# Shaping a minibinder for a DUF2059 protein

Our target is a bacterial DUF2059 domain-containing protein.

Target sequence: MFKLDENLLKELGLGTLPAAEKNKMLGHIYETLEMRVGMKLAEQMSNEQLDEFEAFIDKNDEAGALKWLETNFPNYKQVVADELESLKAEIKQAAPQIIAASQADHGQTAT

Starting minibinder: SLLEEARRIIASLEERVRRQAEKLARFRERRRRRGGEEDSEEDEEIERELEEELEELERQYRIWLVFEGLTSIFRREFFDDDDDDDDD

A model of the two together, with the target as the first chain:
């Protein structure tokens, strides 16, 4: 659904990173997004909702779990979108420091 | 990886829940053996604190289980590689 690729990094001001560091950054963005969204949703669940969701996990019923999520958290896609925008803003603000740290660590001869 | 770290946290929480449940059970057994003659306000507070700590650990454990399940679903539904198809 969301495209976490090199175009995102260019938008965020990280287009000049070496290719290996771009891939590491994309992985970091992906993992951070998963962590924030997943934890935010799980923390909002009541004990009854936790029980219901766990039942789908125990049955390995991902389609059922997703339908359950759409019913109980109809805004979950908006949660994903909001967390992505927040993360993008954080990275864009930090981009000069990220580039400077990359240049200092690698001498910026990695091309 | 994130999932491997989550599994380690889940295993740690499961062990902590088990140990706390055993601690509570031993405290309750000691109170029962005393027959309530020593049914002090202090012992009642200690039992309540042990119960609250167990409930918090259990909730943390369940949140992390659900987190792992949500992450697995999102990897397959939103981030798994349908976009790697070459559509030129």
């Amino acid at each position: 659904m969301f495209k976490l690729d090199e175009n995102l990094l260019k938008e965020l001001g990280l287009g000049t990173l070496p290719a290996a560091e771009k891939n590491k950054m994309l992985g970091h963005i992906y993992e951070t997004l998963e962590m924030r969204v997943g934890m935010k949703l799980a923390e909002q669940m009541s004990n009854e909702q936790l029980d219901e969701f766990e039942a789908f996990i125990d049955k390995n019923d991902e389609a059922g779990a997703l339908k359950w999520l759409e019913t109980n958290f109809p805004n979950y896609k908006q949660v994903v979108a909001d967390e992505l925008e927040s993360l993008k803003a954080e990275i864009k603000q930090a981009a000069p420091q990220i580039i400077a740290a990359s240049q200092a660590d690698h001498g910026q001869t990695a091309t | 990886s994130l999932l491997e770290e989550a599994r380690r946290i889940i295993a740690s929480l499961e062990e902590r829940v088990r140990r706390q449940a055993e601690k509570l059970a031993r405290f309750r057994e000691r109170r029962r053996r005393r027959g309530g003659e020593e049914d002090s306000e202090e012992d009642e507070e200690i039992e309540r604190e042990l119960e609250e700590e167990l409930e918090e650990l259990e909730r943390q454990y369940r949140i992390w289980l659900v987190f792992e399940g949500l992450t697995s679903i999102f990897r397959r539904e939103f981030f798994d590689d349908d976009d790697d198809d070459d559509d030129d």

Nothing here has been tested in an assay, so the structures and all effects on binding are model predictions.

## Candidate 1

We begin with I73T/F78L, which the calculation strongly disfavors. In the parent, our starting design, Ile73 rests against the target's Phe53, Glu62 and Ala65, and Phe78 against its Tyr76 and Lys77. Both mutations trim hydrophobic bulk, but the candidate cannot be placed reliably, so we have no new contacts to explain the result.

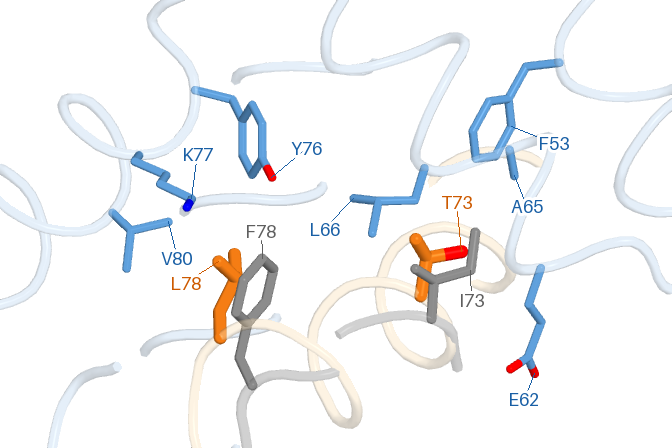
I73T/F78L near target Phe53, Glu62, Tyr76 and Lys77, with old side chains gray, new ones orange and target residues blue. These views use one predicted model apiece and draw its polar contacts as dashes; a bond that most other predictions lack is treated as absent in the text.

## Candidate 2

Y61R/L70I is predicted to bind more tightly. Position 70, on the binder's second helix, keeps target Gly38, Ala42 and Phe53 as neighbours and trades Leu69 for Leu41. Isoleucine may fit this hydrophobic patch better, though we cannot separate it from the mutation at 61, where neither side chain makes a lasting contact. This becomes the parent.

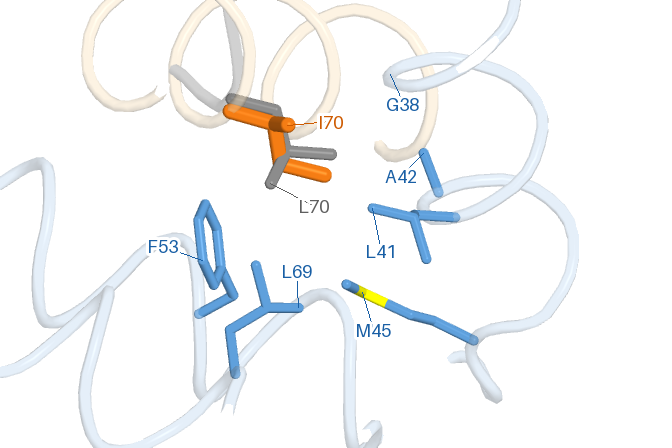
L70I among target Gly38, Leu41, Ala42, Phe53 and Leu69.

## Candidate 3

With L2H/I63M/R76N/E77F, the modelled interaction gets weaker. His2 gives up leucine's packing on target Met35, Met63 loses target Met39, and Asn76 offers target Glu62 a hydrogen bond in place of a salt bridge. Phe77 does settle against the target's Met1 and Leu66, but apparently cannot make up the difference.

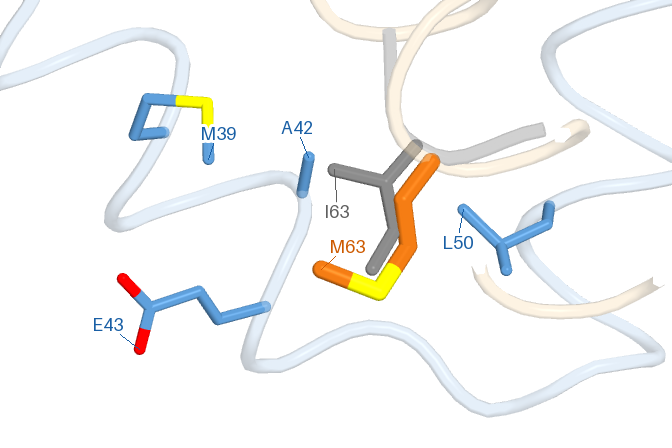
I63M beside target Met39, Glu43 and Leu50.

## Candidate 4

Next comes L2P/T71V/F74L/F78L, and the modelled interface improves. Where Phe78 touched target Met1, Leu78 packs against the target's Phe2, Lys77 and Val80 and forms a backbone hydrogen bond with Phe2. Leu74 retains target Val37 and Tyr76 while releasing Leu41 and Leu69. Pro2 lies against target Glu31 and Met35, and Val71 stays on target Glu34.

The smaller leucines may let the helix end seat more closely. Notice that F78L also appeared in candidate 1, so context matters. We carry all four mutations forward.

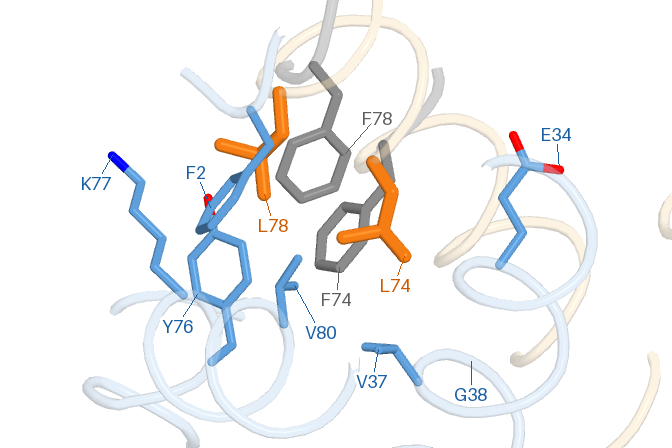
F74L/F78L with target Phe2, Val37, Tyr76, Lys77 and Val80.

## Candidate 5

R61E/R62Q/R76M is predicted to weaken binding. In the current parent, Arg61 forms a salt bridge with target Glu54, and Arg62 with target Asp51. Glu61 loses contact, Gln62 substitutes hydrogen bonds, and Met76 packs on target Glu62. Removing three positive charges and adding a negative one plausibly suits this acidic surface poorly.

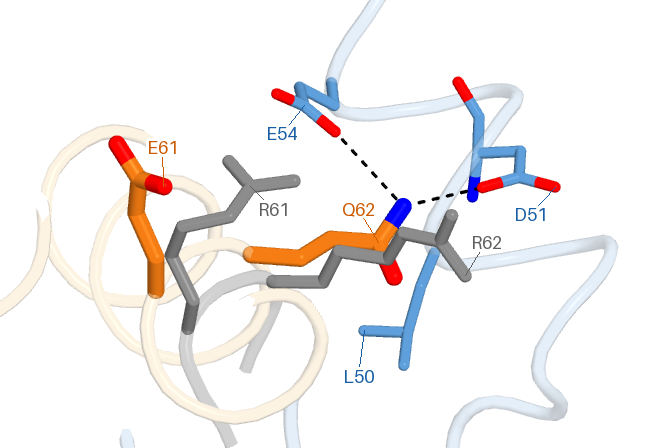
R61E/R62Q next to target Leu50, Asp51 and Glu54.

## Candidate 6

The calculation disfavors I73L/R75T/L78Y. Leu73 moves away from the target's Leu66 and Leu69, toward its Glu62. Thr75 replaces a salt bridge to target Glu34 with a hydrogen bond, and the larger Tyr78 loses the backbone bond to target Phe2. Any of these could contribute.

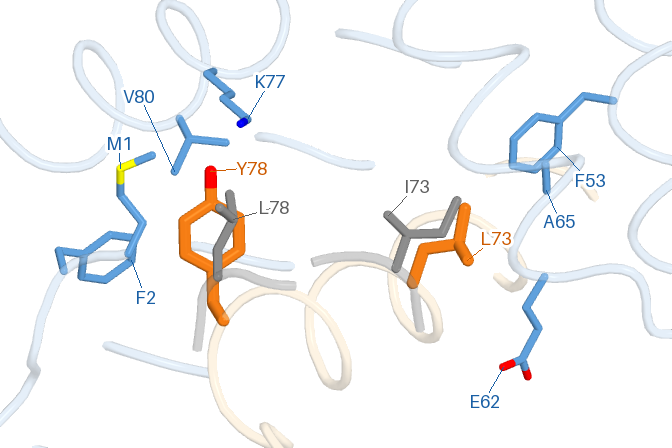
I73L/L78Y near target Phe2, Phe53, Glu62, Ala65 and Val80.

## Candidate 7

For R62D/I70L, predicted binding is essentially unchanged. Asp62 gives up the salt bridge and puts negative charge beside target Asp51 and Glu54, which we would expect to cost something. Leu70 keeps isoleucine's neighbours and regains target Leu69. The effects may cancel, or both may be small. We keep the parent.

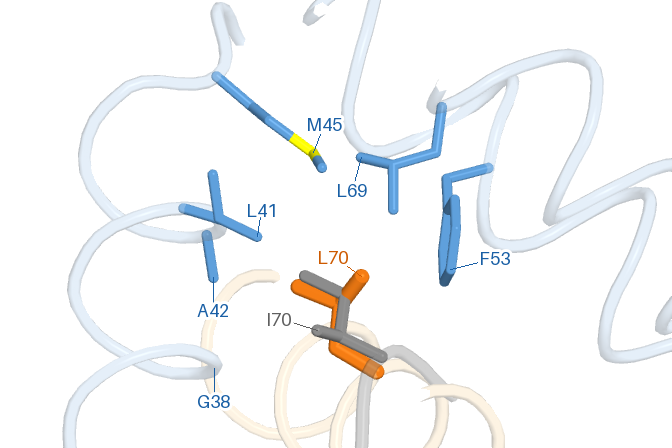
I70L surrounded by target Gly38, Leu41, Ala42, Phe53 and Leu69.

## Candidate 8

Under V66T/F67R, the modelled interface deteriorates sharply. Thr66 keeps valine's neighbours, target Ala42, Met45, Leu50 and Phe53, and adds a hydrogen bond to target Glu54. Arg67 lies where phenylalanine did, over the target's Met35, Gly38 and Met39. The partners hardly change, so the likely cost is burying a hydroxyl and a charge against nonpolar surface.

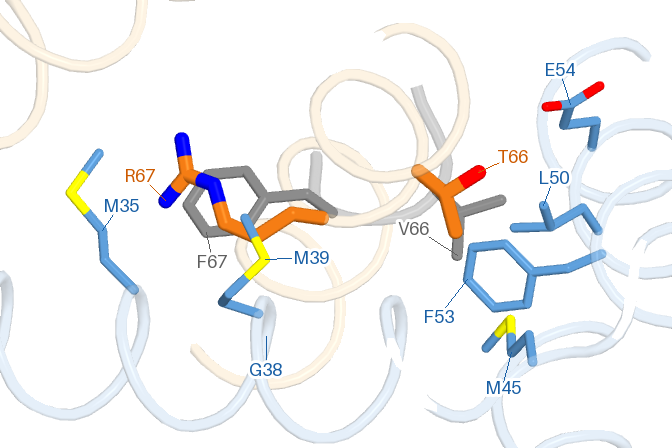
V66T/F67R against target Met35, Gly38, Met39, Leu50, Phe53 and Glu54.

## Candidate 9

L65D/F67L/F79R is predicted to bind far more weakly. Asp65 brings a like charge close to target Glu54, which leucine only grazed. Leu67 keeps the same neighbours but lacks a flat ring. Phe79 had nestled among the target's Phe2, Tyr30, Leu33, Glu34 and Val80, whereas Arg79 keeps just Tyr30 and a salt bridge to Glu34. Repulsion and poorer packing may add up.

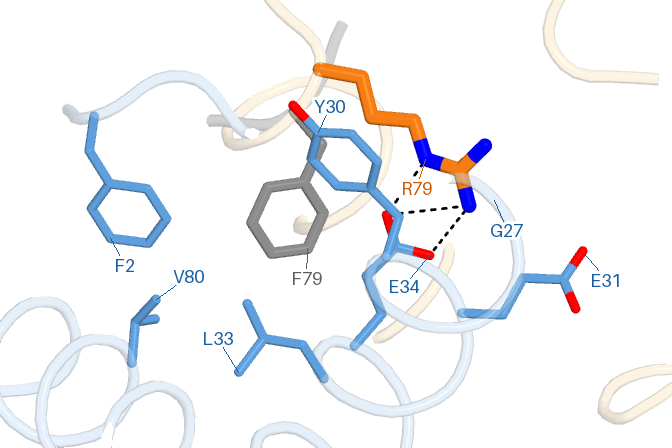
F79R with target Phe2, Tyr30, Leu33, Glu34 and Val80.

## Candidate 10

I63M/F79Q also makes the modelled interaction weaker. Met63 shifts from target Met39 and Leu50 to Ala42 and Glu43. Gln79 stays on target Tyr30 and hydrogen-bonds to Glu34, but leaves Phe2, Leu33 and Val80. The binder's Leu78 loses its backbone bond too, so the helix end may be less well seated.

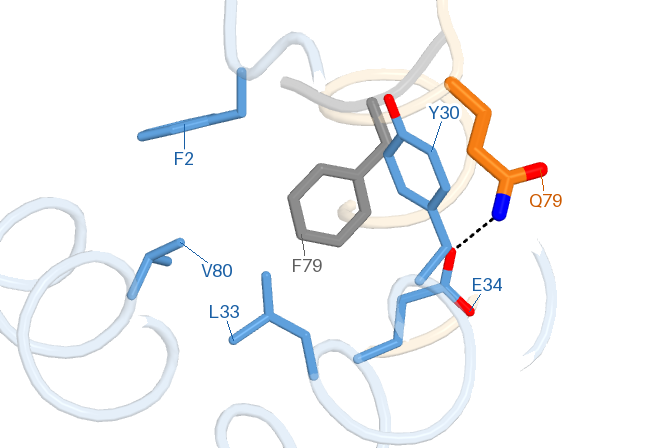
F79Q beside target Phe2, Tyr30, Leu33, Glu34 and Val80.

## Candidate 11

R59K/R61T/F67I/D80E is heavily disfavored by the calculation. Arg59 had hydrogen-bonded to target Asn47 and the backbone of target Met45. Lysine keeps the charge but holds neither, suggesting that arginine's reach and forked tip matter. Thr61 loses the bridge to target Glu54, and Ile67 exchanges target Met35 for Ala42. Position 80 has no persistent contact either way.

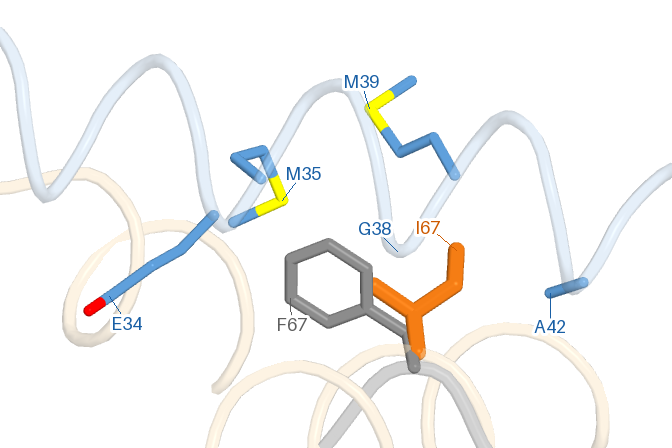
F67I near target Met35, Gly38, Met39 and Ala42.

## Candidate 12

L65K/F67H leaves the modelled interaction about where it was. His67 covers target Met35, Gly38 and Met39 as phenylalanine did, and adds a hydrogen bond to the Met39 backbone. Lys65 reaches target Asp58 for a salt bridge. Perhaps a flat ring is what suits the surface over a glycine, although the lysine could be masking a cost. The parent stays.

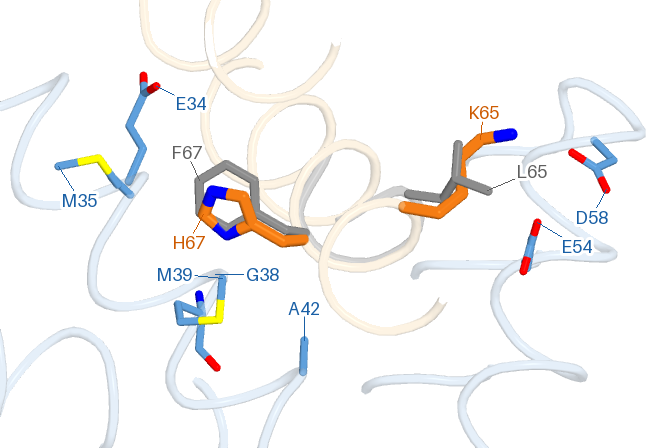
L65K/F67H with target Met35, Gly38, Met39, Glu54 and Asp58.

## Candidate 13

W64L/F79R is predicted to bind more weakly. Tryptophan lay against target Met39, which the smaller leucine scarcely reaches, and the binder's Ile63 loses that methionine as well. Arg79 again trades hydrophobic packing for a salt bridge with target Glu34. Uncovering Met39 may be part of the penalty.

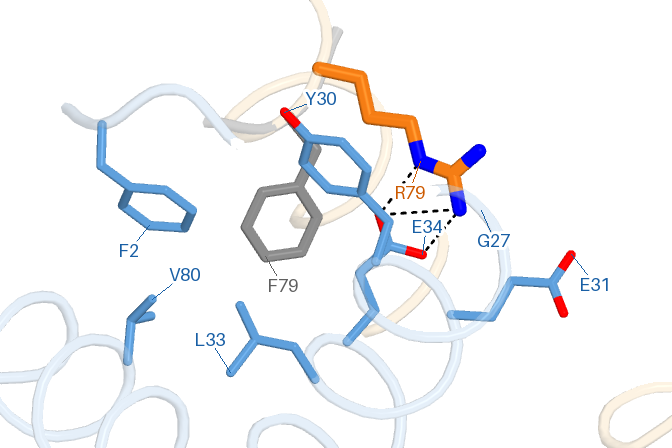
F79R next to target Phe2, Tyr30, Leu33 and Glu34.

## Candidate 14

With L65A/V66I/V71I/D84V, the modelled interface deteriorates severely. In the parent, Val66 sits among target Ala42, Met45, Leu50 and Phe53, and Val71 against target Glu34. Leu65 is peripheral, and the loop residue Asp84 has no regular partner. Enlarging the valines might crowd the interface, but without a trustworthy bound structure that remains a guess.

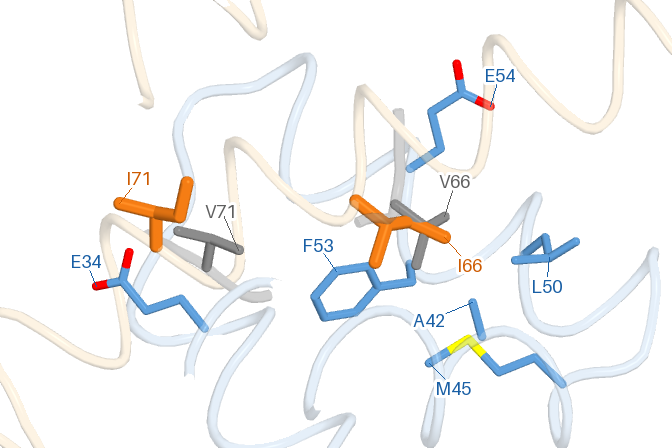
V66I/V71I near target Glu34, Ala42, Met45, Leu50 and Phe53.

## Candidate 15

The calculation is roughly indifferent to R62L/F79R. Leu62 drops the salt bridge to target Asp51 and packs on target Leu50 and Glu54, while Arg79 makes the same trade as before. So losing Phe79 can be tolerated, or offset by Leu62, and we should not pin the earlier declines on it alone. The parent is retained.

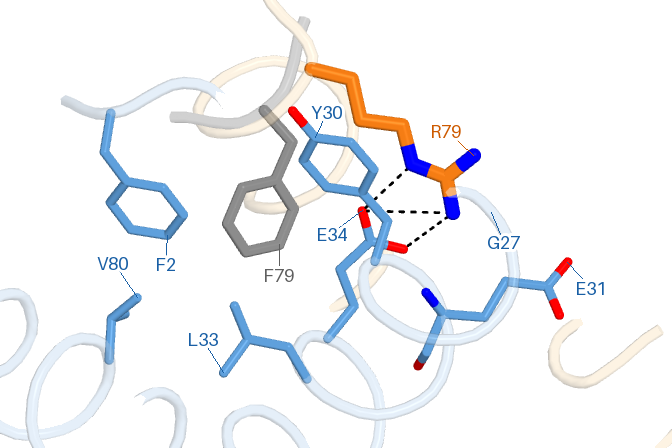
F79R alongside target Phe2, Tyr30, Glu34 and Val80.

## Candidate 16

I46E/L65V/V66A is predicted to strengthen binding. Ala66 keeps only target Phe53 from valine's neighbours, yet Val65 now packs on target Glu54, and the binder's Ile70 reaches target Met45. Position 46 has no steady contact before or after. A smaller residue at 66 may let the helix settle closer, though no candidate tests it alone. We adopt all three mutations.

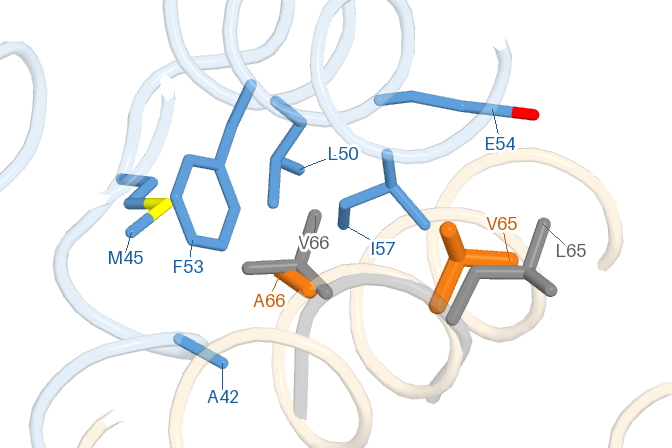
L65V/V66A beside target Met45, Leu50, Phe53 and Glu54.

## What this target wants

Candidate 16 is the best design overall, combining the mutations of candidates 2, 4 and 16. The calculation favors it by a wide margin over the start and models its interface with confidence.

Final minibinder: SPLEEARRIIASLEERVRRQAEKLARFRERRRRRGGEEDSEEDEEEERELEEELEELERQRRIWVAFEGIVSILRRELFDDDDDDDDD

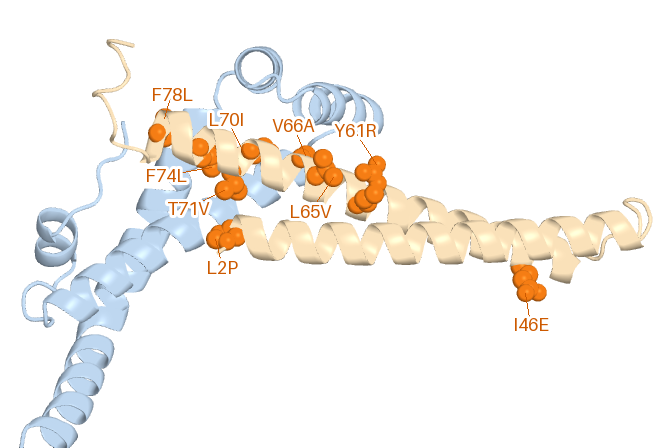
The whole final complex, with the target pale blue, the binder pale orange and side chains that differ from the start as orange spheres.

Mutations always came in groups, so preferences at single positions are inferences. The predictions favor a hydrophobic face on the binder's second helix, with Ile63 and Trp64 over target Met39, a small alanine at 66, isoleucine or leucine at 70, and Ile73 against target Phe53 and Leu69. Position 67 seems to want a flat ring over target Gly38, either phenylalanine or perhaps histidine.

Toward the helix end, they favor leucines at 74 and 78, with the backbone of 78 bonded to target Phe2. Phe79 fills the neighbouring hydrophobic patch, although it is not indispensable.

Around this core, the predictions favor Arg59 for hydrogen bonds to target Asn47 and nearby backbone, with Arg61, Arg75 and Arg76 facing target Glu54, Glu34 and Glu62, respectively. Binder position 62 is more forgiving. They argue against threonine or added bulk at 66, arginine or aliphatic side chains at 67, methionine at 63, an acid at 61 or 65, and stripping several arginines at once.